Target, an ABM domain-containing protein: MTAVQFVLIIHDVADYDAWKAVFDDAASLRRDAGELSYQVLCDDTDPNRVVHFSQWRSLAEARNFFESERLVEIRAHAGVESPAFLYLNQRASGDLRRSPTSLGVGAGRKQCAVEPGG

Starting binder, a nanobody: EVQLVESGGGLVQAGGSLRLFCAASGFTFSDYAMSWLRQAPGKRREWVALISASGRTAYADSVKDRFTISRDNAKNTVSLQMNSLKPEDTAIYFCARTDWLGPPTYGGGDTYWGQGTQVTVSS

Predicted structure:
């Protein structure tokens, strides 16, 4: 059985663009540590509640990265309400859509309160 | 030990300009995003501006187009050029070290920041 493993981190940010600039600068560091892919999501009623949902090679590598002395120290100094961490094993997945050629076209997709162009 | 020392504050008339400086030591400066925060009397500390390690910038809406953040990695300094100052900009200004797991300060926990520098804008 191939384990598919994720980390979910919830951030309460003061400004999405500021957070995203710092987040993007760390991309190579995360890749080298074992992050494979990610999504950045936001709460639809609070655009400053940001979710970093990522797939990792292993949770051991993810823990080594996020629980490293540097990052533990940074989190301790950044504040108590953010971030929240979940280290996750996939137990199931499924696709409830029909064929990709039957995808409905939705109007007005909502983005996290980020203007393109950063 | 991480140290951040702010300077350049003072009294200025509305419409004037000031430039703040922050000297950083005790860490690899070029690896970190840096922010300016401010705290007005009786108010919560609020984020003002950020410059990322790669030089990307972001600003609070209240200061956009008036303030410019910059960094000099050779001198381990970050600066805030403040133009078109308003009485509402009166506050103690703090320099802060920021990381992506520690987003811009929310006024909650300990973030590495200095003792601050006072900016007073008279009407």
């Amino acid at each position: 059985m191939t384990a598919v493993q994720f980390v979910l981190i919830i951030h309460d940010v003061a400004d999405y663009d500021a957070w995203k600039a710092v987040f993007d600068d760390a991309a190579s560091l995360r890749r080298d540590a074992g992050e494979l892919s990610y999504q950045v999501l936001c709460d639809d009623t609070d655009p400053n509640r940001v979710v970093h949902f990522s797939q990792w090679r292993s949770l051991a590598e993810a823990r080594n990265f996020f629980e490293s002395e540097r990052l533990v120290e940074i989190r301790a100094h950044a504040g108590v309400e953010s971030p929240a961490f979940l280290y996750l094993n996939q137990r199931a997945s499924g696709d409830l859509r029909r064929s990709p050629t039957s995808l409905g076209v939705g109007a007005g997709r909502k983005q996290c309160a980020v203007e393109p162009g950063g | 030990e991480v140290q951040l020392v702010e300077s350049g504050g003072g009294l200025v008339q509305a419409g004037g300009s000031l430039r703040l400086f922050c000297a950083a030591s005790g860490f690899t400066f070029s690896d970190y995003a840096m922010s300016w925060l401010r705290q007005a009397p009786g108010k919560r500390r609020e984020w003002v501006a950020l410059i990322s390690a790669s030089g990307r910038t972001a600003y609070a809406d209240s200061v956009k187009d008036r303030f410019t953040i910059s960094r000099d990695n050779a001198k381990n300094t970050v600066s805030l050029q403040m133009n078109s100052l308003k009485p509402e900009d009166t506050a103690i200004y703090f320099c802060a070290r920021t990381d992506w797991l520690g987003p811009p300060t929310y006024g909650g926990g300990d973030t590495y920041w200095g003792q601050g520098t006072q900016v007073t804008v008279s009407s």

The site centers on a helical stretch of the target, where Trp19, Val22 and Phe23 offer nonpolar surface beside acidic Asp24 and Asp25. Target residues Phe66, Arg70, Leu71 and Ile74 form a second helical patch. Numbering runs sequentially along each chain and follows no antibody scheme. All structures and outcomes here are computed rather than measured, and real binding may differ.

What does S54D/L101S do to the starting design? Binder Ser54 in CDR2 hydrogen-bonds to target Asp25, and Leu101 in CDR3 rests against target Phe66 and Leu71. The pair is predicted to weaken binding, so the start remains the working design. No reliable pose emerges. Repulsion from Asp25 and loss of nonpolar contact are both plausible causes.

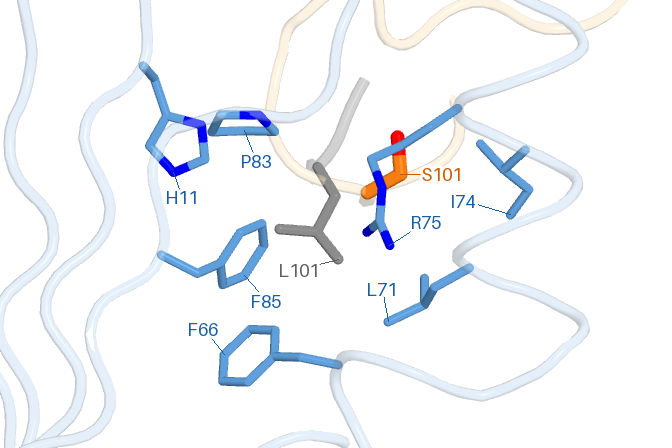
L101S, with the old side chain gray, the new one orange, and target residues including Phe66 and Leu71 blue. In every panel, a dashed line is a polar contact in that particular model; the text goes by what most predictions agree on, which may be fewer bonds.

How does Y106R fare? Binder Tyr106 in CDR3 lies against target Asp12, Val13 and Ala14. The variant ranks higher and becomes the working design. Arg106 forms salt bridges with target Asp12 and Asp46 and touches Asn48, which likely outweighs the like charge of target Arg49 nearby. Backbone hydrogen bonds also appear from binder Asp31 to target Arg70 and from binder Pro104 to target Ala14.

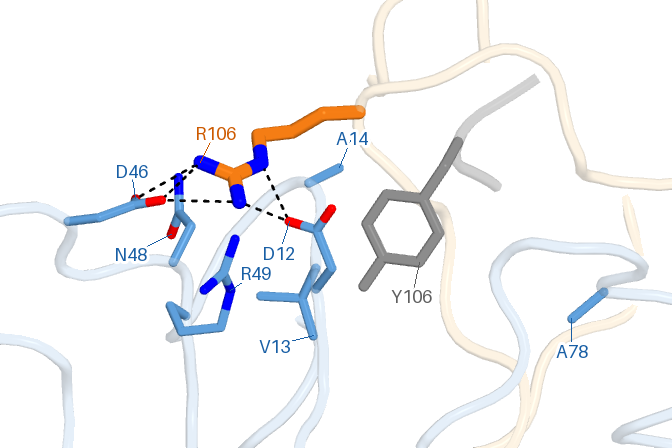
Y106R beside target Asp12, Asp46, Asn48 and Arg49.

What follows from T105N? Binder Thr105 in CDR3 leans on target Glu81. This mutation ranks lower and is dropped. Asn105 only grazes target Asp12 and Ala14, while binder Asp31 and Trp100 lose backbone hydrogen bonds and Ala33 loses contact with target Val22. Such scattered losses suggest a shift in how the binder sits.

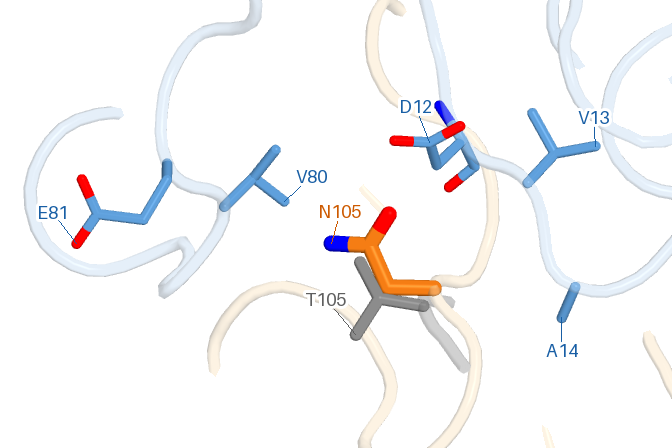
T105N with target Asp12, Ala14 and Glu81.

What happens with A53Q/R56D/W100Y/R106S? In CDR2, Ala53 skims target Asp25, and Arg56 pairs with target Asp24 and Asp25. In CDR3, Trp100 fills a target pocket that includes Trp19, Phe23, Phe65 and Phe66, and Arg106 pairs with target Asp12 and Asp46. The combination is predicted to weaken binding and is set aside. Gln53 makes a backbone hydrogen bond to Asp25, but the salt bridges of both arginines vanish and Tyr100 reaches less of the pocket. The lost charge pairing is a likely contributor, though this trial cannot isolate it.

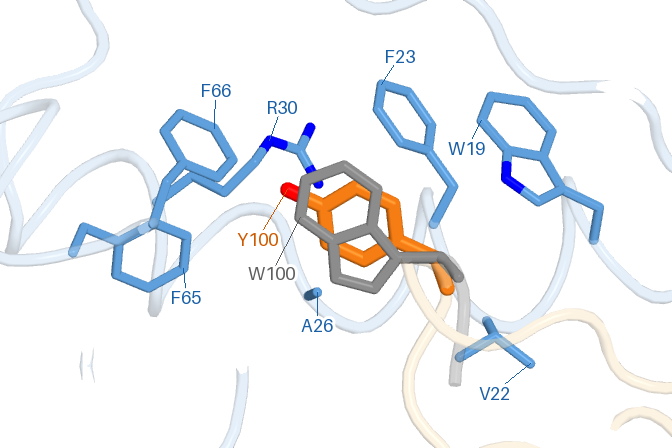
W100Y among target Trp19, Val22, Phe23 and Ala26.

Where does L101H/T105F rank? Binder Leu101 now contacts target Ile9, Phe66, Leu71 and Phe85, and Thr105 meets target Glu81. The variant ranks far lower, so the working design stands. With no trustworthy pose, one can only infer that polar histidine suits this oily patch poorly, or that phenylalanine is too large at 105.

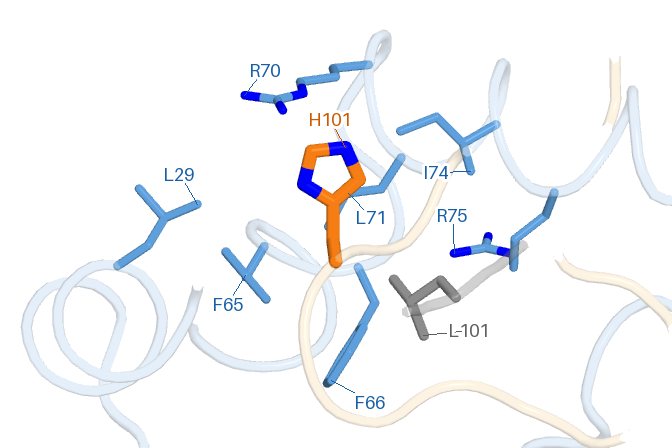
L101H laid onto the earlier design's pose, near target Phe66 and Leu71.

What does S54H do alone? Binder Ser54 hydrogen-bonds to target Asp25 through both backbone and side chain. The mutation is predicted to weaken binding greatly and is discarded. The binder cannot be placed with confidence. Both replacements tried here remove a small hydroxyl group, which may be what fits so close to Asp25.

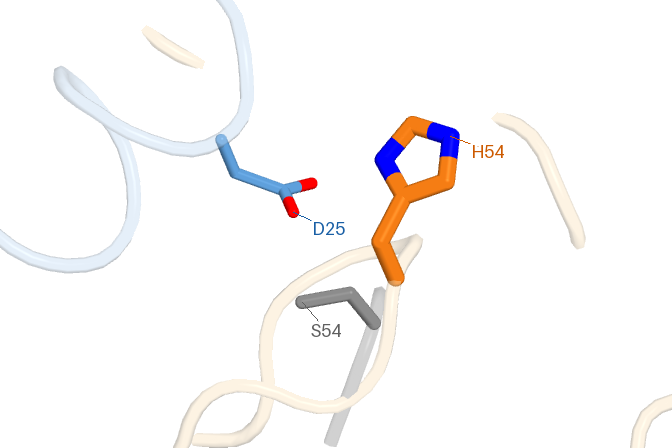
S54H next to target Asp25.

How does CDR3 respond to R97K/L101E/R106M/G108E? Binder Arg97 pairs with target Glu73, Leu101 sits in the nonpolar patch, Arg106 pairs with target Asp12 and Asp46, and Gly108 brushes target Glu81. The set ranks far lower and is not kept. Its pose is uncertain, but burying a glutamate, removing the charge at 106 and adding an acid near Glu81 could each be costly.

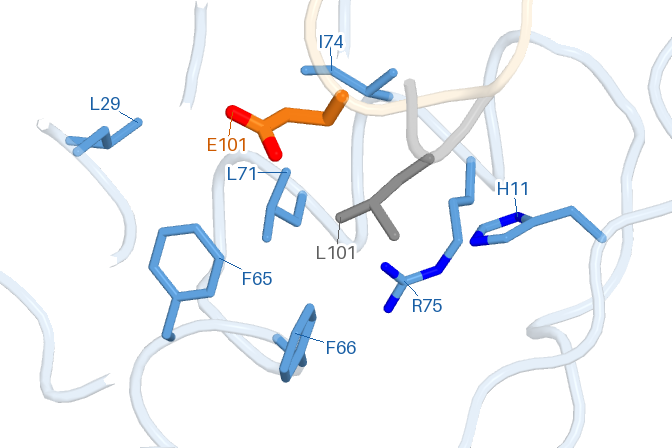
L101E with target Phe65, Phe66, Leu71 and Ile74.

What comes of W100M/L101V? Binder Trp100 occupies the target's aromatic pocket, with Leu101 alongside on target Phe66 and Leu71. Predicted binding weakens sharply, and both original residues stay. No dependable pose is available. Since both replacements are nonpolar, size and shape probably matter here as well as hydrophobicity.

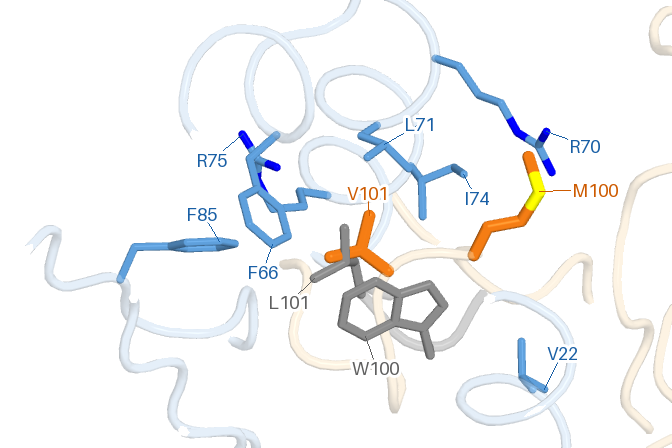
W100M/L101V laid onto the earlier design's pose, with target Val22, Phe66, Leu71 and Phe85.

What is the effect of G102V/D110G? In CDR3, Gly102 makes only glancing contact with target Ile74 and Ala78, as Asp110 does with target His77 and Ala78. The pair is predicted to strengthen binding and is carried forward. Val102 settles against target Ile74, Arg75 and Ala78, while Gly110 stays peripheral and binder Asp31 loses its hydrogen bond to target Arg70. Added nonpolar contact is a reasonable explanation, although removing the aspartate may also help.

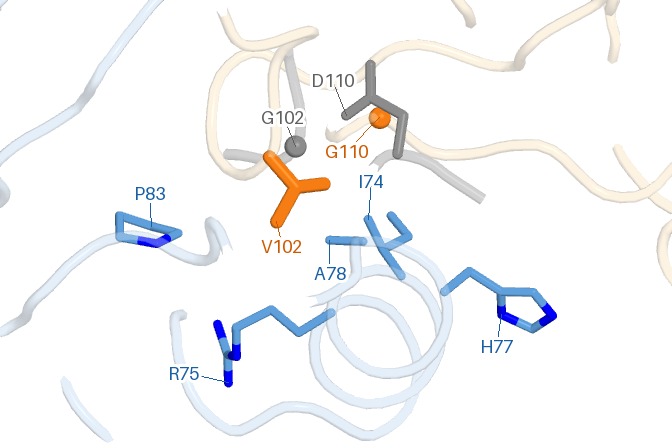
G102V/D110G along target Ile74, Arg75, His77 and Ala78.

What does T98V change? Binder Thr98 in CDR3 just reaches target Val22. The variant ranks about the same and is not adopted. Val98 is equally marginal, as might be expected from its similar shape, and binder Trp100 loses its backbone hydrogen bond to target Trp19 at no evident net cost.

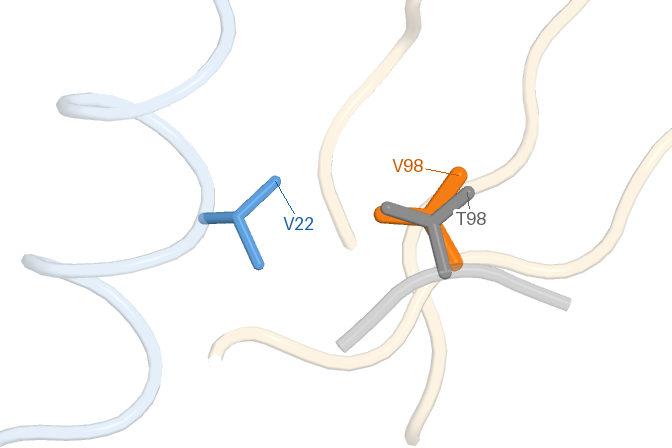
T98V near target Val22.

How does P104L/T111G compare? In CDR3, Pro104 shares a backbone hydrogen bond with target Ala14, and Thr111 lightly touches target Ile74 and His77. This pair ranks far lower, leaving the working design unchanged. Leu104 keeps the hydrogen bond and Gly111 still grazes His77, so the contacts do not explain the drop.

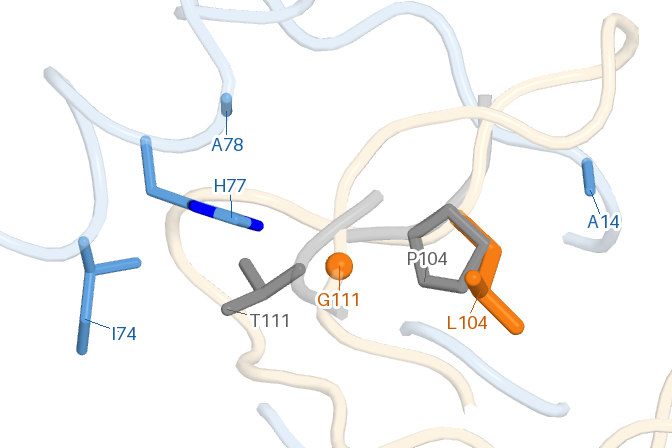
P104L/T111G with target Ala14, Ile74 and His77.

What happens with V102F? Binder Val102 lies against target Ile74, Arg75 and Ala78. Predicted binding is essentially unchanged, and valine stays. Phe102 keeps Ile74 and Arg75 while trading Ala78 for target Ser82 and Pro83, which suggests room for a larger nonpolar group but little reward for it.

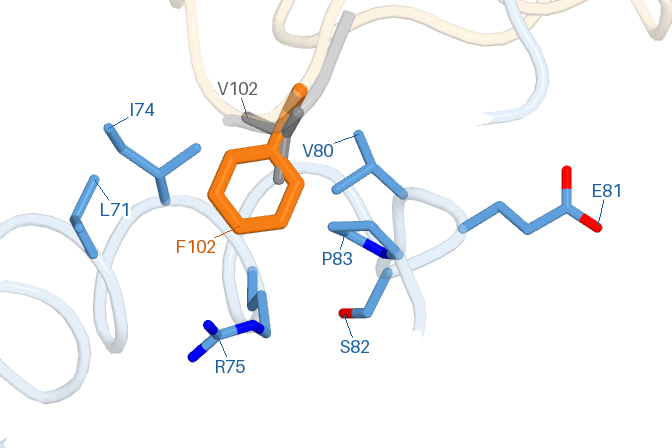
V102F among target Ile74, Arg75, Ser82 and Pro83.

How does A33Y/G110P turn out? Binder Ala33 in CDR1 sits against target Val22, and Gly110 skirts target His77 and Ala78. The mutations are predicted to weaken binding greatly and are dropped. No convincing pose results. Tyrosine may crowd the target helix, or proline may restrict the CDR3 backbone.

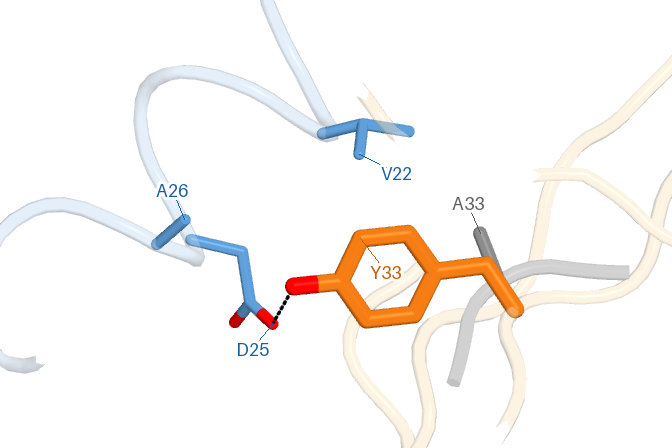
A33Y beside target Val22, Asp25 and Ala26.

What does W100Y do on its own? Binder Trp100 contacts target residues including Ile9, Phe23, His52, Phe65 and Phe66. The variant ranks about level with the working design, which keeps tryptophan. Tyr100 retains the backbone hydrogen bond to target Trp19 and much of the pocket, though it loses Ile9, His52 and Phe66, and some other CDR3 contacts lapse. A smaller aromatic ring seems sufficient, hinting that the other mutations in A53Q/R56D/W100Y/R106S drove that decline.

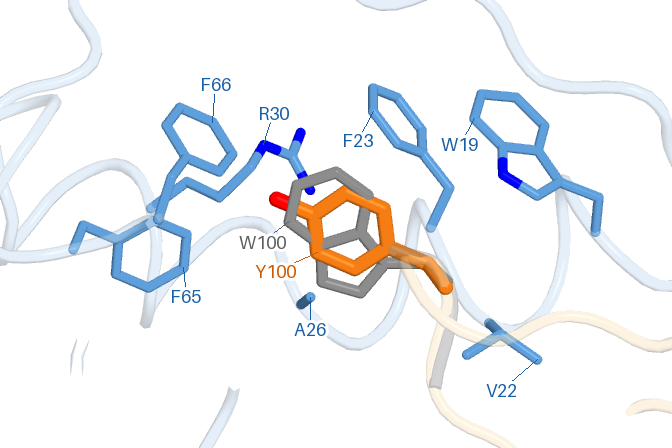
W100Y with target Trp19, Phe23, Arg30, Phe65 and Phe66.

Where does A33W land? Binder Ala33 presents just a methyl group to target Val22. The variant ranks far lower and is discarded. It has no reliable pose, like the variant carrying Tyr33, so the space against this helix is probably too tight for an aromatic ring.

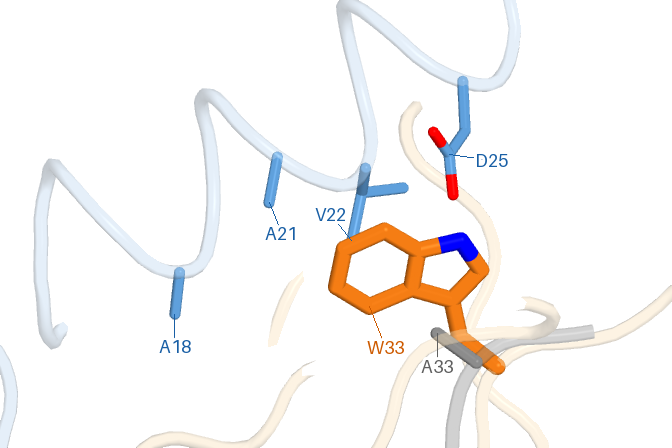
A33W facing target Ala18, Ala21, Val22 and Asp25.

What follows from S52K? Binder Ser52 in CDR2 touches target Ala21 and hydrogen-bonds to Asp25. Lysine is predicted to weaken binding by a wide margin, so serine stays. The pose is unresolved. Although a positive charge complements the nearby acids, the long side chain likely cannot fit where serine makes its short hydrogen bond.

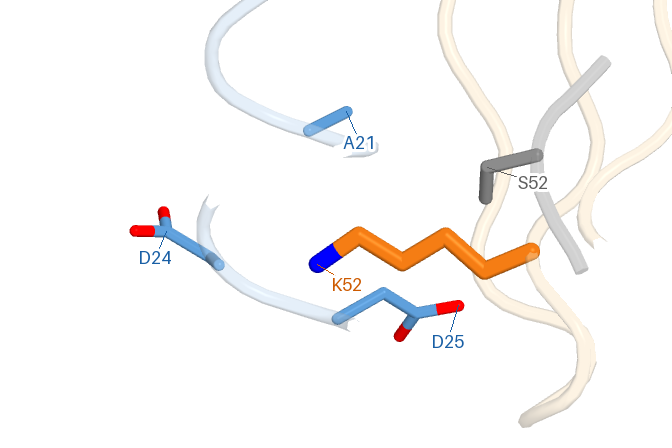
S52K near target Ala21, Asp24 and Asp25.

What comes of A58V/T98V/P104I/T111G? Binder Ala58 in CDR2 rests on target Ala18, and Pro104 hydrogen-bonds to the backbone of target Ala14. Binder Thr98 grazes target Val22, and Thr111 grazes target Ile74 and His77. The combination ranks higher and becomes the working design. Val58 covers target Asp17 as well as Ala18, Ile104 keeps the backbone bond, and Val98 and Gly111 remain marginal. Binder Val102 loses target Ala78, and Thr105 loses target Glu81. Broader packing at 58 may help, but no mutation can take the credit alone, and the contacts do not explain the contrast with P104L/T111G.

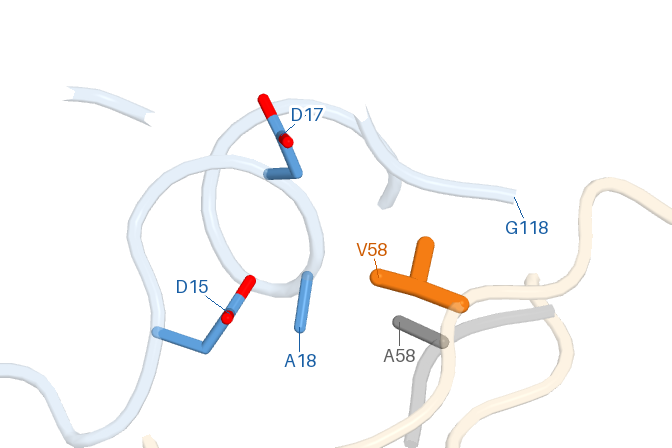
A58V with target Asp15, Asp17 and Ala18.

How does T57I fare? Binder Thr57 in CDR2 has no consistent contact with the target. The ranking hardly moves, and threonine is kept. Ile57 also makes no lasting contact, which probably accounts for the indifference.

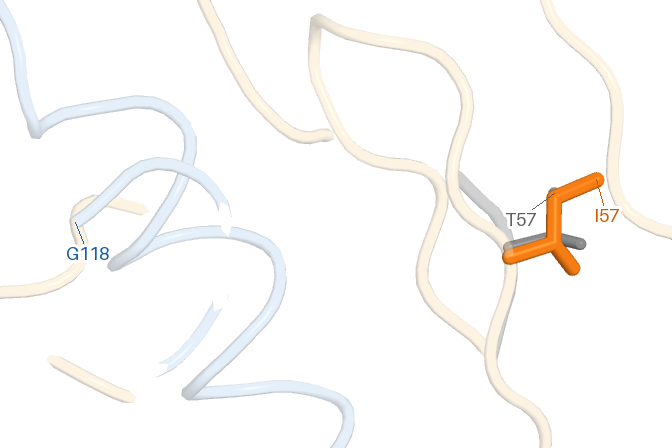
T57I with target Gly118.

The best design overall carries A58V/T98V/G102V/P104I/Y106R/D110G/T111G. It ranks far higher than the start, and its interface is predicted with moderate confidence.

Its sequence: EVQLVESGGGLVQAGGSLRLFCAASGFTFSDYAMSWLRQAPGKRREWVALISASGRTVYADSVKDRFTISRDNAKNTVSLQMNSLKPEDTAIYFCARVDWLVPITRGGGGGYWGQGTQVTVSS

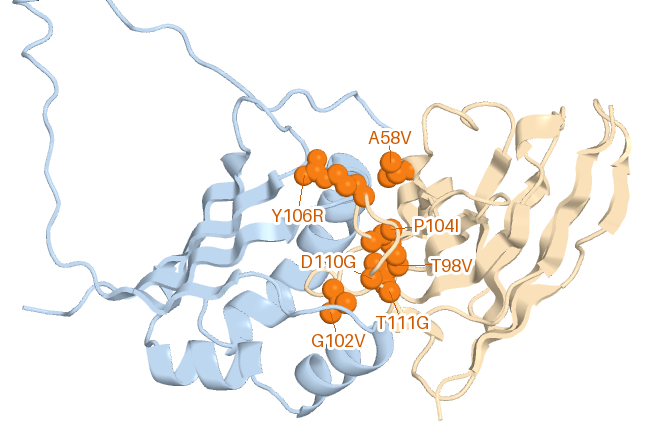
The final complex, with the target pale blue, the binder pale orange and side chains that differ from the start as orange spheres.

Against this target, the predictions favor a nonpolar CDR3 core flanked by polar contacts. Binder position 100 suits tryptophan or tyrosine in the pocket around target Phe23 and Phe65. Leucine at 101 suits target Phe66 and Leu71, and valine or phenylalanine at 102 covers target Ile74 and Arg75. Arginine at 106, facing target Asp12 and Asp46, is the only gain traced to a single mutation. Binder Asp99 pairs with target Arg70 and Pro103 lies against target Trp19, though neither is varied here.

Along the target helix from Asp17 to Asp25, the predictions favor compact binder residues: alanine at 33, serines at 52 and 54 to hydrogen-bond with Asp25, and possibly valine at 58. Binder Arg56 supplies a complementary charge for target Asp24. They disfavor bulk at 33, 52 and 54, and every combination that replaces binder Leu101 or removes Arg56 or Arg106 ranks lower. Mutations at 104 and 111 appear in both a gain and a large loss, so they are best judged together with the changes that accompany them.